# Side-chain replacements in an antibody Fv against a Streptomyces perforin-family protein

The target was membrane attack complex component/perforin/complement C9 from Streptomyces, possibly a single domain of it.

Target sequence: MTYISDLTVLDGTKPDGSDTVPPTGYTKIWVDLNSGAHGDYLYFAYATSSDRKKAITDIQFSVGDKPTPPSGYQPIDTDLNKNTGKHRKAIWALFTRDPIAGGPLTGLRVHAGQAGSTPQPPWFSIDQDLNEGADGDYVRLLYTTS

Starting Fv, numbered sequentially along each chain: VH: QVQLVQSGAEVKKPGSSVKVSCKASGGIIAFFFLSWVRQAPGQGLEWMGWIIAFFDKTNYAQKFQGRVIITADESSNTAYMELNSLKSEDTAVYYCAKRLTGRGGSRSGPIASGLEIWGQGTMVTVSS VL: DIVLTQTPLSLPVSLGDQASISCRSSQSLLDSFGDNYLHWYLQKPGQSPKLLIYKAFNRQSGVPDRFSGSGSGTDFTLKISRVEAEDLGVYFCSQTYNRPQLTFGAGTKLELK

Predicted complex (target, then binder):
Amino acid sequence: MTYISDLTVLDGTKPDGSDTVPPTGYTKIWVDLNSGAHGDYLYFAYATSSDRKKAITDIQFSVGDKPTPPSGYQPIDTDLNKNTGKHRKAIWALFTRDPIAGGPLTGLRVHAGQAGSTPQPPWFSIDQDLNEGADGDYVRLLYTTS
Amino acid sequence: QVQLVQSGAEVKKPGSSVKVSCKASGGIIAFFFLSWVRQAPGQGLEWMGWIIAFFDKTNYAQKFQGRVIITADESSNTAYMELNSLKSEDTAVYYCAKRLTGRGGSRSGPIASGLEIWGQGTMVTVSS
Amino acid sequence: DIVLTQTPLSLPVSLGDQASISCRSSQSLLDSFGDNYLHWYLQKPGQSPKLLIYKAFNRQSGVPDRFSGSGSGTDFTLKISRVEAEDLGVYFCSQTYNRPQLTFGAGTKLELK
């Protein structure tokens, strides 16, 4: 059984995503984090591992200023709402492998569309619009856990 | 639906041990953050410890360190709490409880915070 | 060690009253993400505790909207806008901020006058 072991963000300049190639061993999630907005073309990419100790157990988002990470959290140094307009809010992703923070994540997906929809089981959502304050879709991270 | 079903009531003598079981259905116990909490008659709730079997992690409240052993058996989907060197003040109802898994509508990540699913409780009476 | 102090310890009410229960923490329960790791439970006689509110103000699924939580840092309140007979019992606050420890308040008994 494999678990989500690492998370990163790819930052590109082409609308079709063709200039964002994930690192070896990473899987790109082919949904633009700025969908429907006029910002950079950003994509999550993740790695997997069968090593239980490498499992990511929580993902958090911070809105506004670049955060000082809480103990055990690792920031991704990319504004997820980069260049989307003057009313945008900067959005930062952080993750941890701390067992106390949660169960191991087993799947990641990105949904772009309407706010407030309930994801279909086994999916859970993090109810943070990753496109907040931009003129675009509501973009949310979905996950599965064991 | 996740359910936690505990073993039946026990009557024990001082100085003996008790091992309470907590069997899960509707989920895999190894992935739970599972706490043990007790309640003496007419008293409040007292946390004893927790296990996360998937990560091979346990933690015990200082009061019970050295007397409590919390384990899980993945093949039977059952957790156990063993309390040794019983005294009359250990007379209580013992609960297993699972932390909230996942979240709906929170921007703060998947950290489950409260104990969402509780076993029915196991009365342990310690008397001479 | 985080100590939770609940007031009052006993709260006599009539059905239909508004009720308010306080929980004060010896240390801040607010993290850098803006979450307060303070939770509320109801225990009815002869039953296991039931989670009502997690992270200070989030209602657990199936909990009526007459229950609301508020507060931040060290001071937290649970309110019941109109007490019903099914709301009677003992209310506990609990904290999960001080990893890996869990602690509970002493409880507040909501009972008929």
């Amino acid at each position: 059984m494999t678990y989500i072991s690492d998370l990163t963000v790819l930052d590109g300049t082409k609308p079709d995503g063709s200039d964002t190639v994930p690192p070896t061993g990473y899987t790109k999630i082919w949904v633009d984090l700025n969908s429907g907005a006029h910002g950079d073309y950003l994509y999550f990419a993740y790695a997997t591992s069968s090593d239980r100790k490498k499992a990511i157990t929580d993902i958090q988002f911070s809105v506004g200023d670049k955060p000082t990470p809480p103990s055990g959290y690792q920031p991704i140094d990319t504004d997820l709402n980069k260049n989307t307009g003057k009313h945008r809010k900067a959005i930062w992703a952080l993750f941890t492998r701390d067992p106390i923070a949660g169960g191991p994540l087993t799947g990641l997906r990105v949904h772009a569309g309407q706010a407030g929809s309930t994801p279909q089981p086994p999916w859970f959502s993090i109810d943070q619009d990753l496109n907040e304050g931009a003129d675009g879709d509501y973009v949310r991270l979905l996950y599965t856990t064991s | 639906q996740v359910q936690l079903v505990q073993s039946g009531a026990e009557v024990k003598k001082p100085g003996s041990s008790v091992k309470v079981s907590c069997k899960a259905s509707g989920g895999i116990i190894a992935f739970f953050f599972l706490s043990w909490v007790r309640q003496a008659p007419g008293q409040g709730l007292e946390w004893m410890g927790w296990i996360i079997a998937f990560f091979d992690k346990t933690n015990y409240a200082q009061k019970f360190q050295g007397r409590v052993i919390i384990t899980a058996d993945e093949s039977s989907n059952t957790a156990y709490m063993e309390l040794n060197s019983l005294k009359s003040e250990d007379t209580a109802v013992y609960y297993c409880a699972k932390r909230l898994t996942g979240r709906g509508g929170s921007r703060s990540g998947p950290i489950a915070s409260g104990l969402e699913i509780w076993g029915q409780g196991t009365m342990v009476t310690v008397s001479s | 060690d985080i100590v939770l102090t609940q007031t009052p310890l006993s709260l006599p009410v009539s059905l239909g009253d508004q009720a308010s229960i306080s929980c004060r923490s010896s240390q801040s329960l607010l993290d850098s993400f803006g979450d307060n790791y303070l939770h509320w439970y109801l225990q009815k006689p002869g039953q296991s505790p039931k989670l009502l509110i997690y992270k200070a103000f989030n209602r657990q699924s199936g909990v009526p909207d007459r229950f609301s939580g508020s507060g931040s840092g060290t001071d937290f309140t649970l309110k019941i806008s109109r007490v019903e007979a099914e709301d009677l019992g003992v209310y506990f606050c609990s904290q999960t901020y001080n990893r890996p420890q869990l602690t509970f308040g002493a409880g507040t008994k909501l009972e008929l006058k």

All structures and binding changes described here were predicted by computation, and none was measured.

## Light-chain S32G

Light-chain S32, in CDR-L1, only grazed target P70. Introducing S32G left the predicted affinity about the same, and the starting Fv remained the working design. Glycine made no steady contact, suggesting that the serine had contributed little.

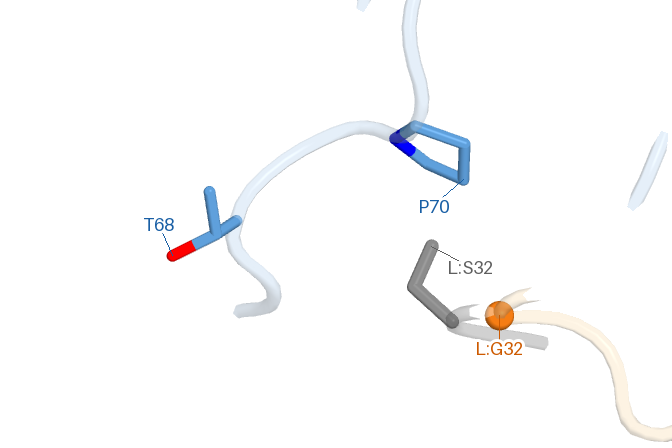
Light-chain S32G near target T68 and P70, with the old side chain in gray, the new in orange and target residues in blue. Dashes in these pictures mark polar contacts in a single prediction; some don't hold up in repeat predictions, and the text doesn't count them.

## Heavy-chain F31D/R99F/S106G

Heavy-chain F31, in CDR-H1, rested against target S146. In CDR-H3, R99 hydrogen-bonded to the backbone of target I100, and S106 shared a backbone hydrogen bond with target D127. There was reason to expect much weaker binding from these replacements, which were dropped. No reliable complex emerged, and the loss could not be assigned among the three.

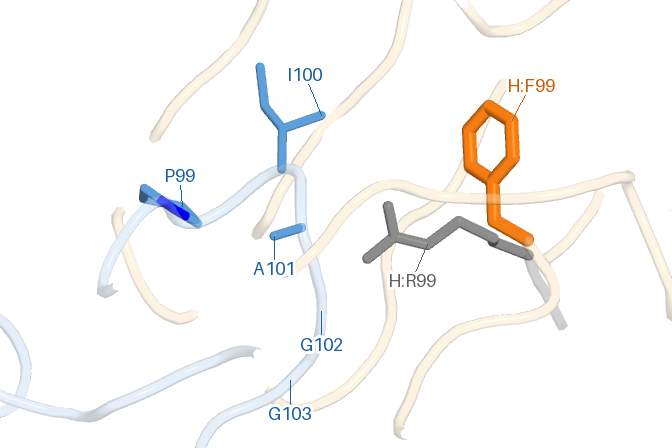
Heavy-chain R99F, laid onto the earlier pose, beside target P99, I100 and A101.

## Heavy-chain F31Y

This design added a hydroxyl to heavy-chain F31, the ring against target S146. Taken alone, F31Y was predicted to bind far less tightly than the working design, and it was discarded. Its placement on the target was uncertain. The site may have lacked room or a polar partner for the hydroxyl.

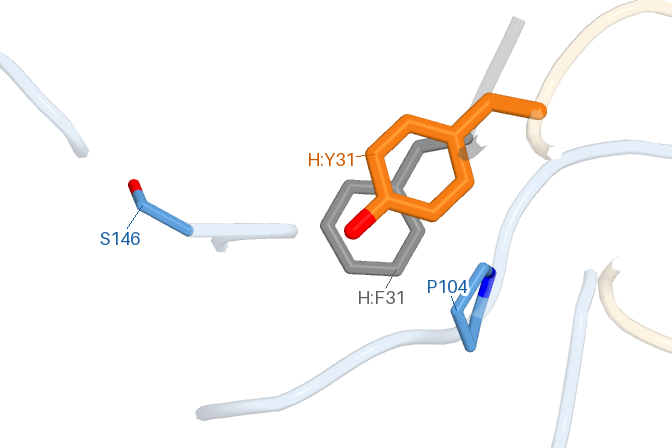
Heavy-chain F31Y near target P104 and S146.

## Heavy-chain F31D

Here the same ring against target S146 gave way to a small carboxylate. F31D produced much weaker predicted binding, with no dependable pose, and phenylalanine stayed. Both polar replacements thus pointed to a preference for an apolar side chain. F31D alone could also account for the earlier triple design, leaving its other replacements unjudged.

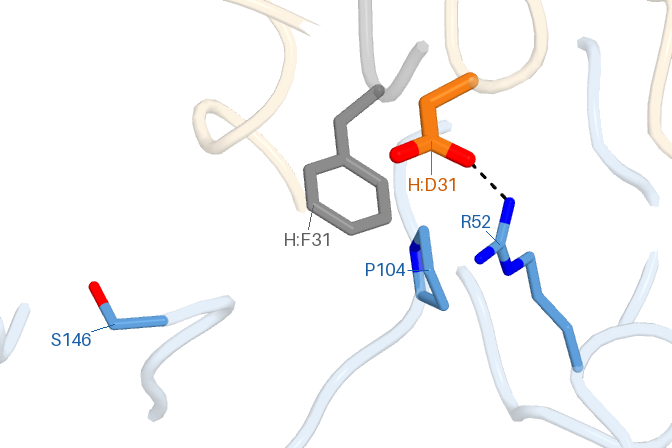
Heavy-chain F31D near target R52, P104 and S146.

## Heavy-chain P110A/I111T and light-chain R99F

In CDR-H3, heavy-chain P110 lay against target Y143 and I111 against target A101. Light-chain R99, in CDR-L3, formed a salt bridge with target D98 and touched target I100. Together the replacements improved predicted affinity, and all entered the working design.

Heavy-chain A110 had no steady contact and T111 still met target A101, while light-chain F99 kept target I100 without the salt bridge. Heavy-chain F31 gained target M1, P104 and T145, although heavy-chain F55, R103 and R107 lost contacts. Better apolar packing may have outweighed the losses, but no replacement could be credited individually.

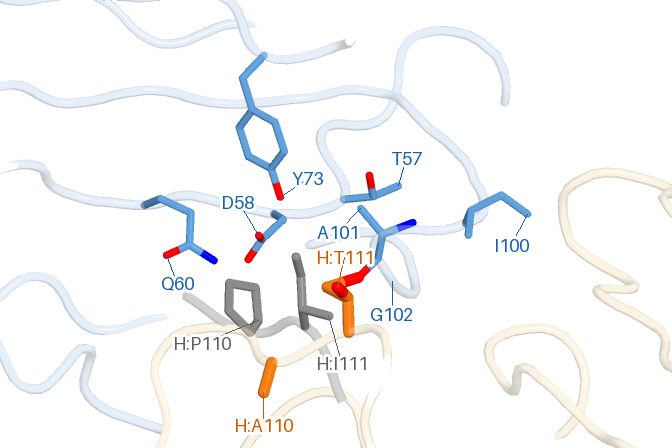
Heavy-chain P110A/I111T near target Y73, I100 and A101.

## Heavy-chain F54Y/S108K

Heavy-chain F54, in CDR-H2, nestled against target Y3, R52, A55 and P104, its backbone hydrogen-bonded to R52. Heavy-chain S108, in CDR-H3, brushed target D58, I59, Q60 and I126. Introducing the pair sharply lowered predicted affinity, and neither was kept. No credible pose remained. Either a hydroxyl on the enclosed ring or the long, charged lysine could have been responsible.

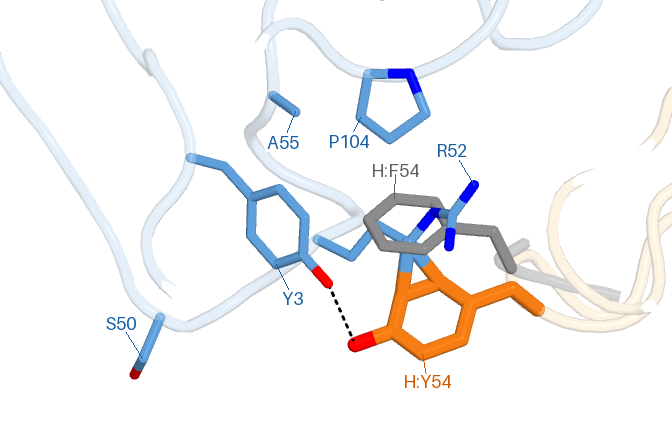
Heavy-chain F54Y among target Y3, R52, A55 and P104.

## Light-chain F33Y

Light-chain F33, in CDR-L1, contacted target Q60, P70 and Y73. There was reason to expect stronger binding from F33Y, which joined the working design. The tyrosine retained only target P70, so the contacts did not explain the gain.

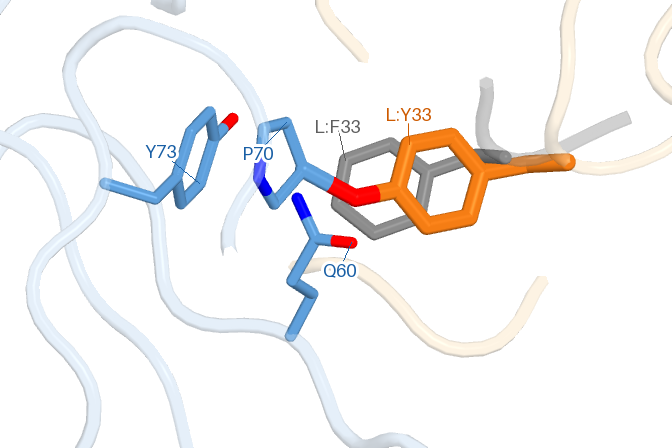
Light-chain F33Y beside target Q60, P70 and Y73.

## Heavy-chain D56E/R103K and light-chain S32D

Heavy-chain D56, in CDR-H2, and light-chain S32 had no steady target contact, while heavy-chain R103, in CDR-H3, grazed target Y143. This variant was predicted to bind less tightly than the working design and was set aside. None of the new residues engaged the target steadily, and heavy-chain I52 gained packing on target P99. The contacts offered no clear cause for the decline.

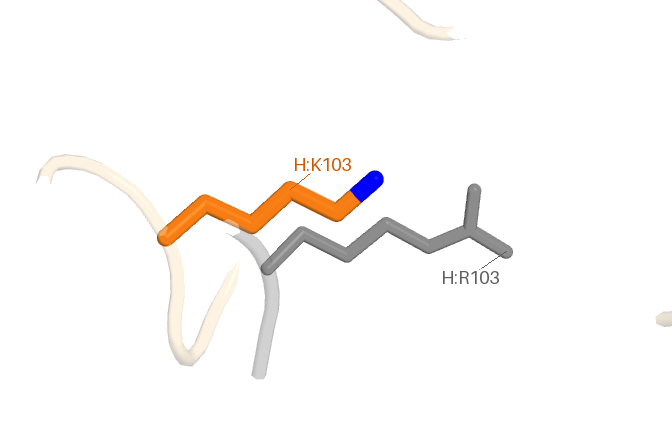
Heavy-chain R103K, with no target residue close enough to be drawn.

## Heavy-chain R103K/G105P and light-chain S32D

Heavy-chain R103 lightly touched target Y143, heavy-chain G105 shared a backbone hydrogen bond with target D127, and light-chain S32 had no steady partner. The combination produced far weaker predicted binding and was not retained.

Heavy-chain K103 still grazed target Y143, but P105 lost its bond, the pose shifted, and heavy-chain R107 left target Q60. Proline lacks an amide hydrogen and restricts the backbone, which may have disturbed CDR-H3. However, the other two replacements had already appeared in a design predicted to be weaker.

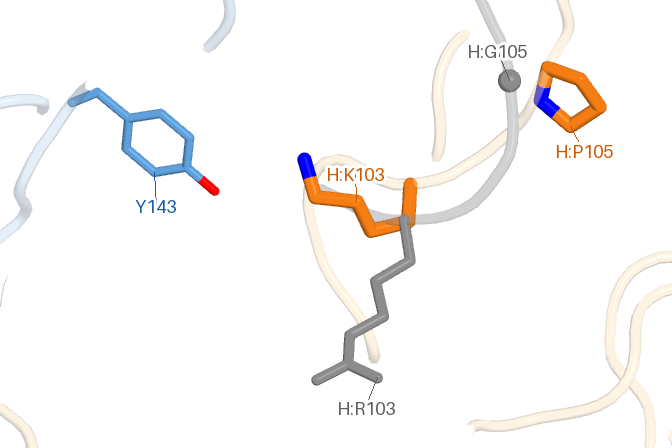
Heavy-chain R103K/G105P near target Y143, with the old binder laid onto the new pose.

## Heavy-chain S108A and light-chain Y33F

Heavy-chain S108 now hydrogen-bonded to target D58 and I59 through both backbone and side chain, and lay against target I126 and Y143. Light-chain Y33 touched target P70. Removing both hydroxyls weakened predicted affinity, so the working design stood.

Heavy-chain A108 kept backbone bonds and added packing on target I59 and L105, but lost the side-chain bonds. Light-chain F33 regained target Q60 and Y73. Undoing the favorable F33Y might alone have explained the decline, so the serine's importance remained uncertain.

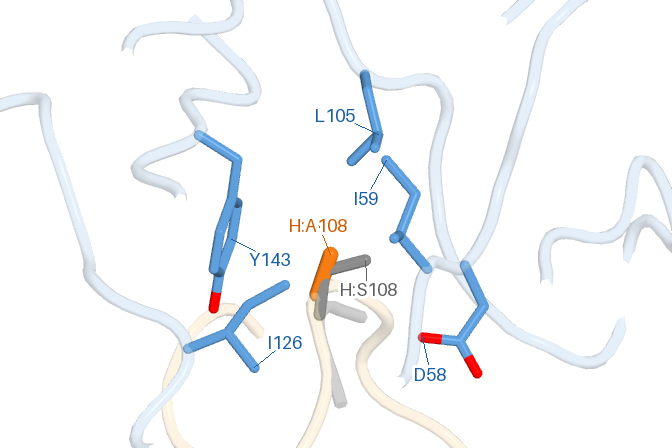
Heavy-chain S108A among target D58, I59, L105, I126 and Y143.

## Heavy-chain G105P/A112P

In CDR-H3, heavy-chain G105 shared its backbone bond with target D127, and A112 had no steady contact. Introducing both prolines left predicted affinity about level, and they were not adopted. The pose shifted, heavy-chain P105 and R107 lost contacts with target D127 and Q60 respectively, and heavy-chain P112 reached target I100. Either the new packing offset the losses, or the bond to D127 mattered little.

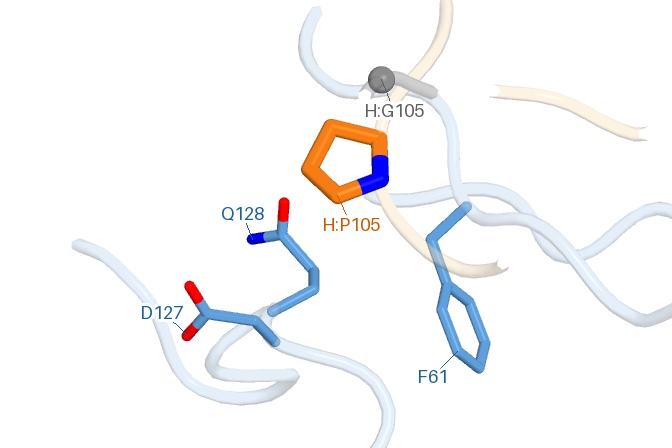
Heavy-chain G105P near target F61, D127 and Q128, with the old binder laid onto the new pose.

## Heavy-chain I52L/G102H

Heavy-chain I52, in CDR-H2, made glancing contact with target P99 and I100. The backbone of heavy-chain G102, in CDR-H3, hydrogen-bonded to target Y143. There was reason to expect much stronger binding from this pair, which entered the working design.

In a shifted pose, heavy-chain L52 settled against target P99 and G102, while heavy-chain H102 had no steady contact and R107 left target Q60. Heavy-chain F33 gained target P99 and I100, and heavy-chain F31 formed a backbone bond with target G103. Leucine, branching farther from the backbone, may have fitted this apolar stretch better, though histidine could have helped by reshaping CDR-H3.

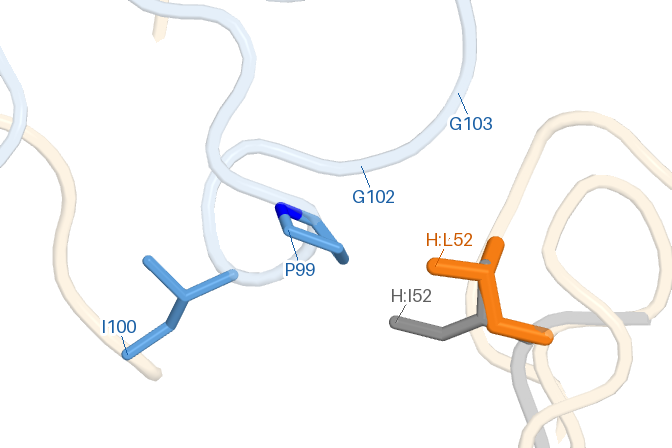
Heavy-chain I52L beside target P99, I100, G102 and G103.

## Heavy-chain F31G/F54Y/G109E

Heavy-chain F31 now packed against target M1, Y3, P104 and T145, besides bonding to target G103. Heavy-chain F54 retained target Y3, R52, A55 and P104, and heavy-chain G109, in CDR-H3, skimmed target Q60, P70 and Y73. This variant was predicted to bind far less tightly and was discarded. It yielded no trustworthy pose. Losing one well-packed ring and altering another was a plausible cause, but the added charge could also have contributed.

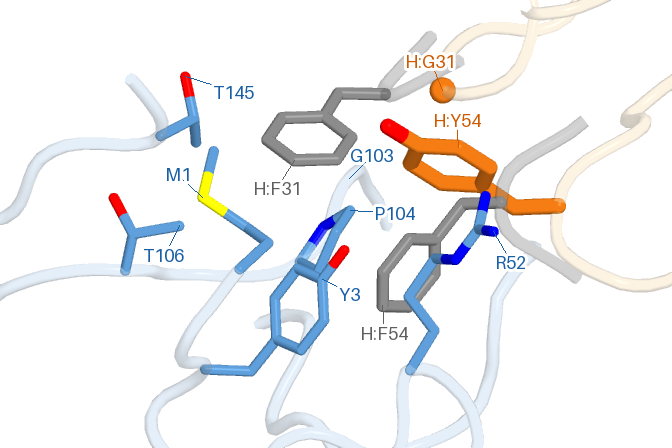
Heavy-chain F31G/F54Y near target M1, Y3, R52, P104 and T145.

## Heavy-chain I28V/F55I

Heavy-chain I28, in CDR-H1, rested on target S146, and heavy-chain F55, in CDR-H2, on target T57 and P99. The pair produced weaker predicted binding and was not kept. Heavy-chain V28 only brushed target T145 and S146, and I55 lost target T57. Heavy-chain F33 and L52 also lost packing, although heavy-chain A53 gained a backbone bond to target R52. The smaller side chains probably filled the interface less well.

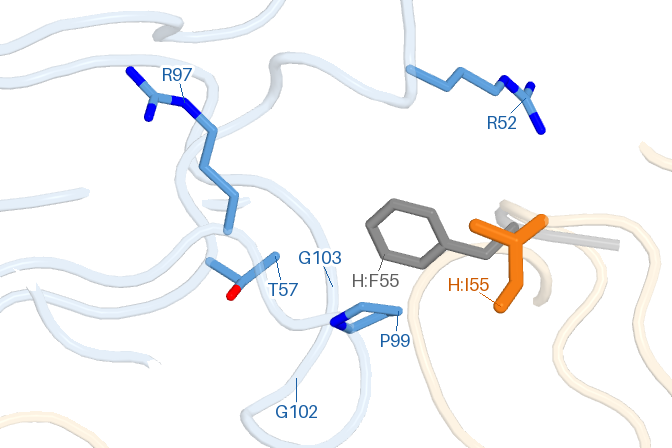
Heavy-chain F55I near target R52, T57 and P99.

## What the predictions favored

The best design carried heavy-chain I52L/G102H/P110A/I111T and light-chain F33Y/R99F. Its modelled interface was confident, and its predicted binding far exceeded that of the starting Fv.

Final sequence: VH: QVQLVQSGAEVKKPGSSVKVSCKASGGIIAFFFLSWVRQAPGQGLEWMGWILAFFDKTNYAQKFQGRVIITADESSNTAYMELNSLKSEDTAVYYCAKRLTHRGGSRSGATASGLEIWGQGTMVTVSS VL: DIVLTQTPLSLPVSLGDQASISCRSSQSLLDSYGDNYLHWYLQKPGQSPKLLIYKAFNRQSGVPDRFSGSGSGTDFTLKISRVEAEDLGVYFCSQTYNFPQLTFGAGTKLELK

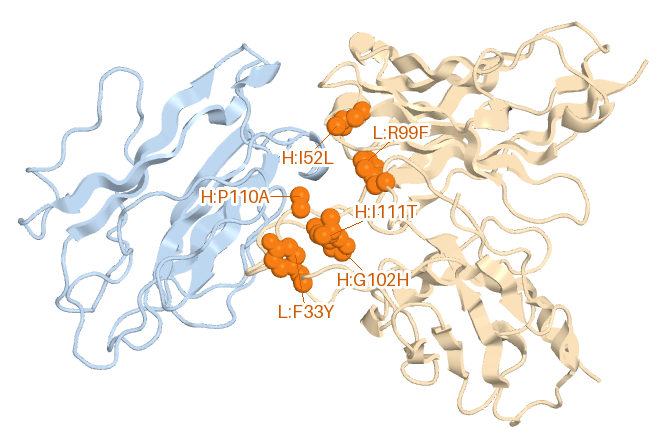
The final complex, with the target in pale blue, the binder in pale orange and the replaced side chains as orange spheres.

The predictions favored apolar coverage of the target stretch from P99 to P104, supplied by heavy-chain F33, L52, F55 and A110 and light-chain F99. Beside these, heavy-chain F31 and F54 packed against target Y3 and P104, and heavy-chain I28 covered target S146. Polar support came from heavy-chain E74, salt-bridged to target R52, and from heavy-chain R99, R103 and G104, hydrogen-bonded to target I100, G103 and T57 to I59.

The clearest single-position preferences were phenylalanine at heavy-chain 31 and tyrosine over phenylalanine at light-chain 33. The predictions argued against tyrosine or aspartate at heavy-chain 31. With less certainty, because these were tried only in combinations, they also disfavored heavy-chain F54Y and R103K, smaller side chains at heavy-chain 28 and 55, and added charges at heavy-chain 108 and 109 or light-chain 32.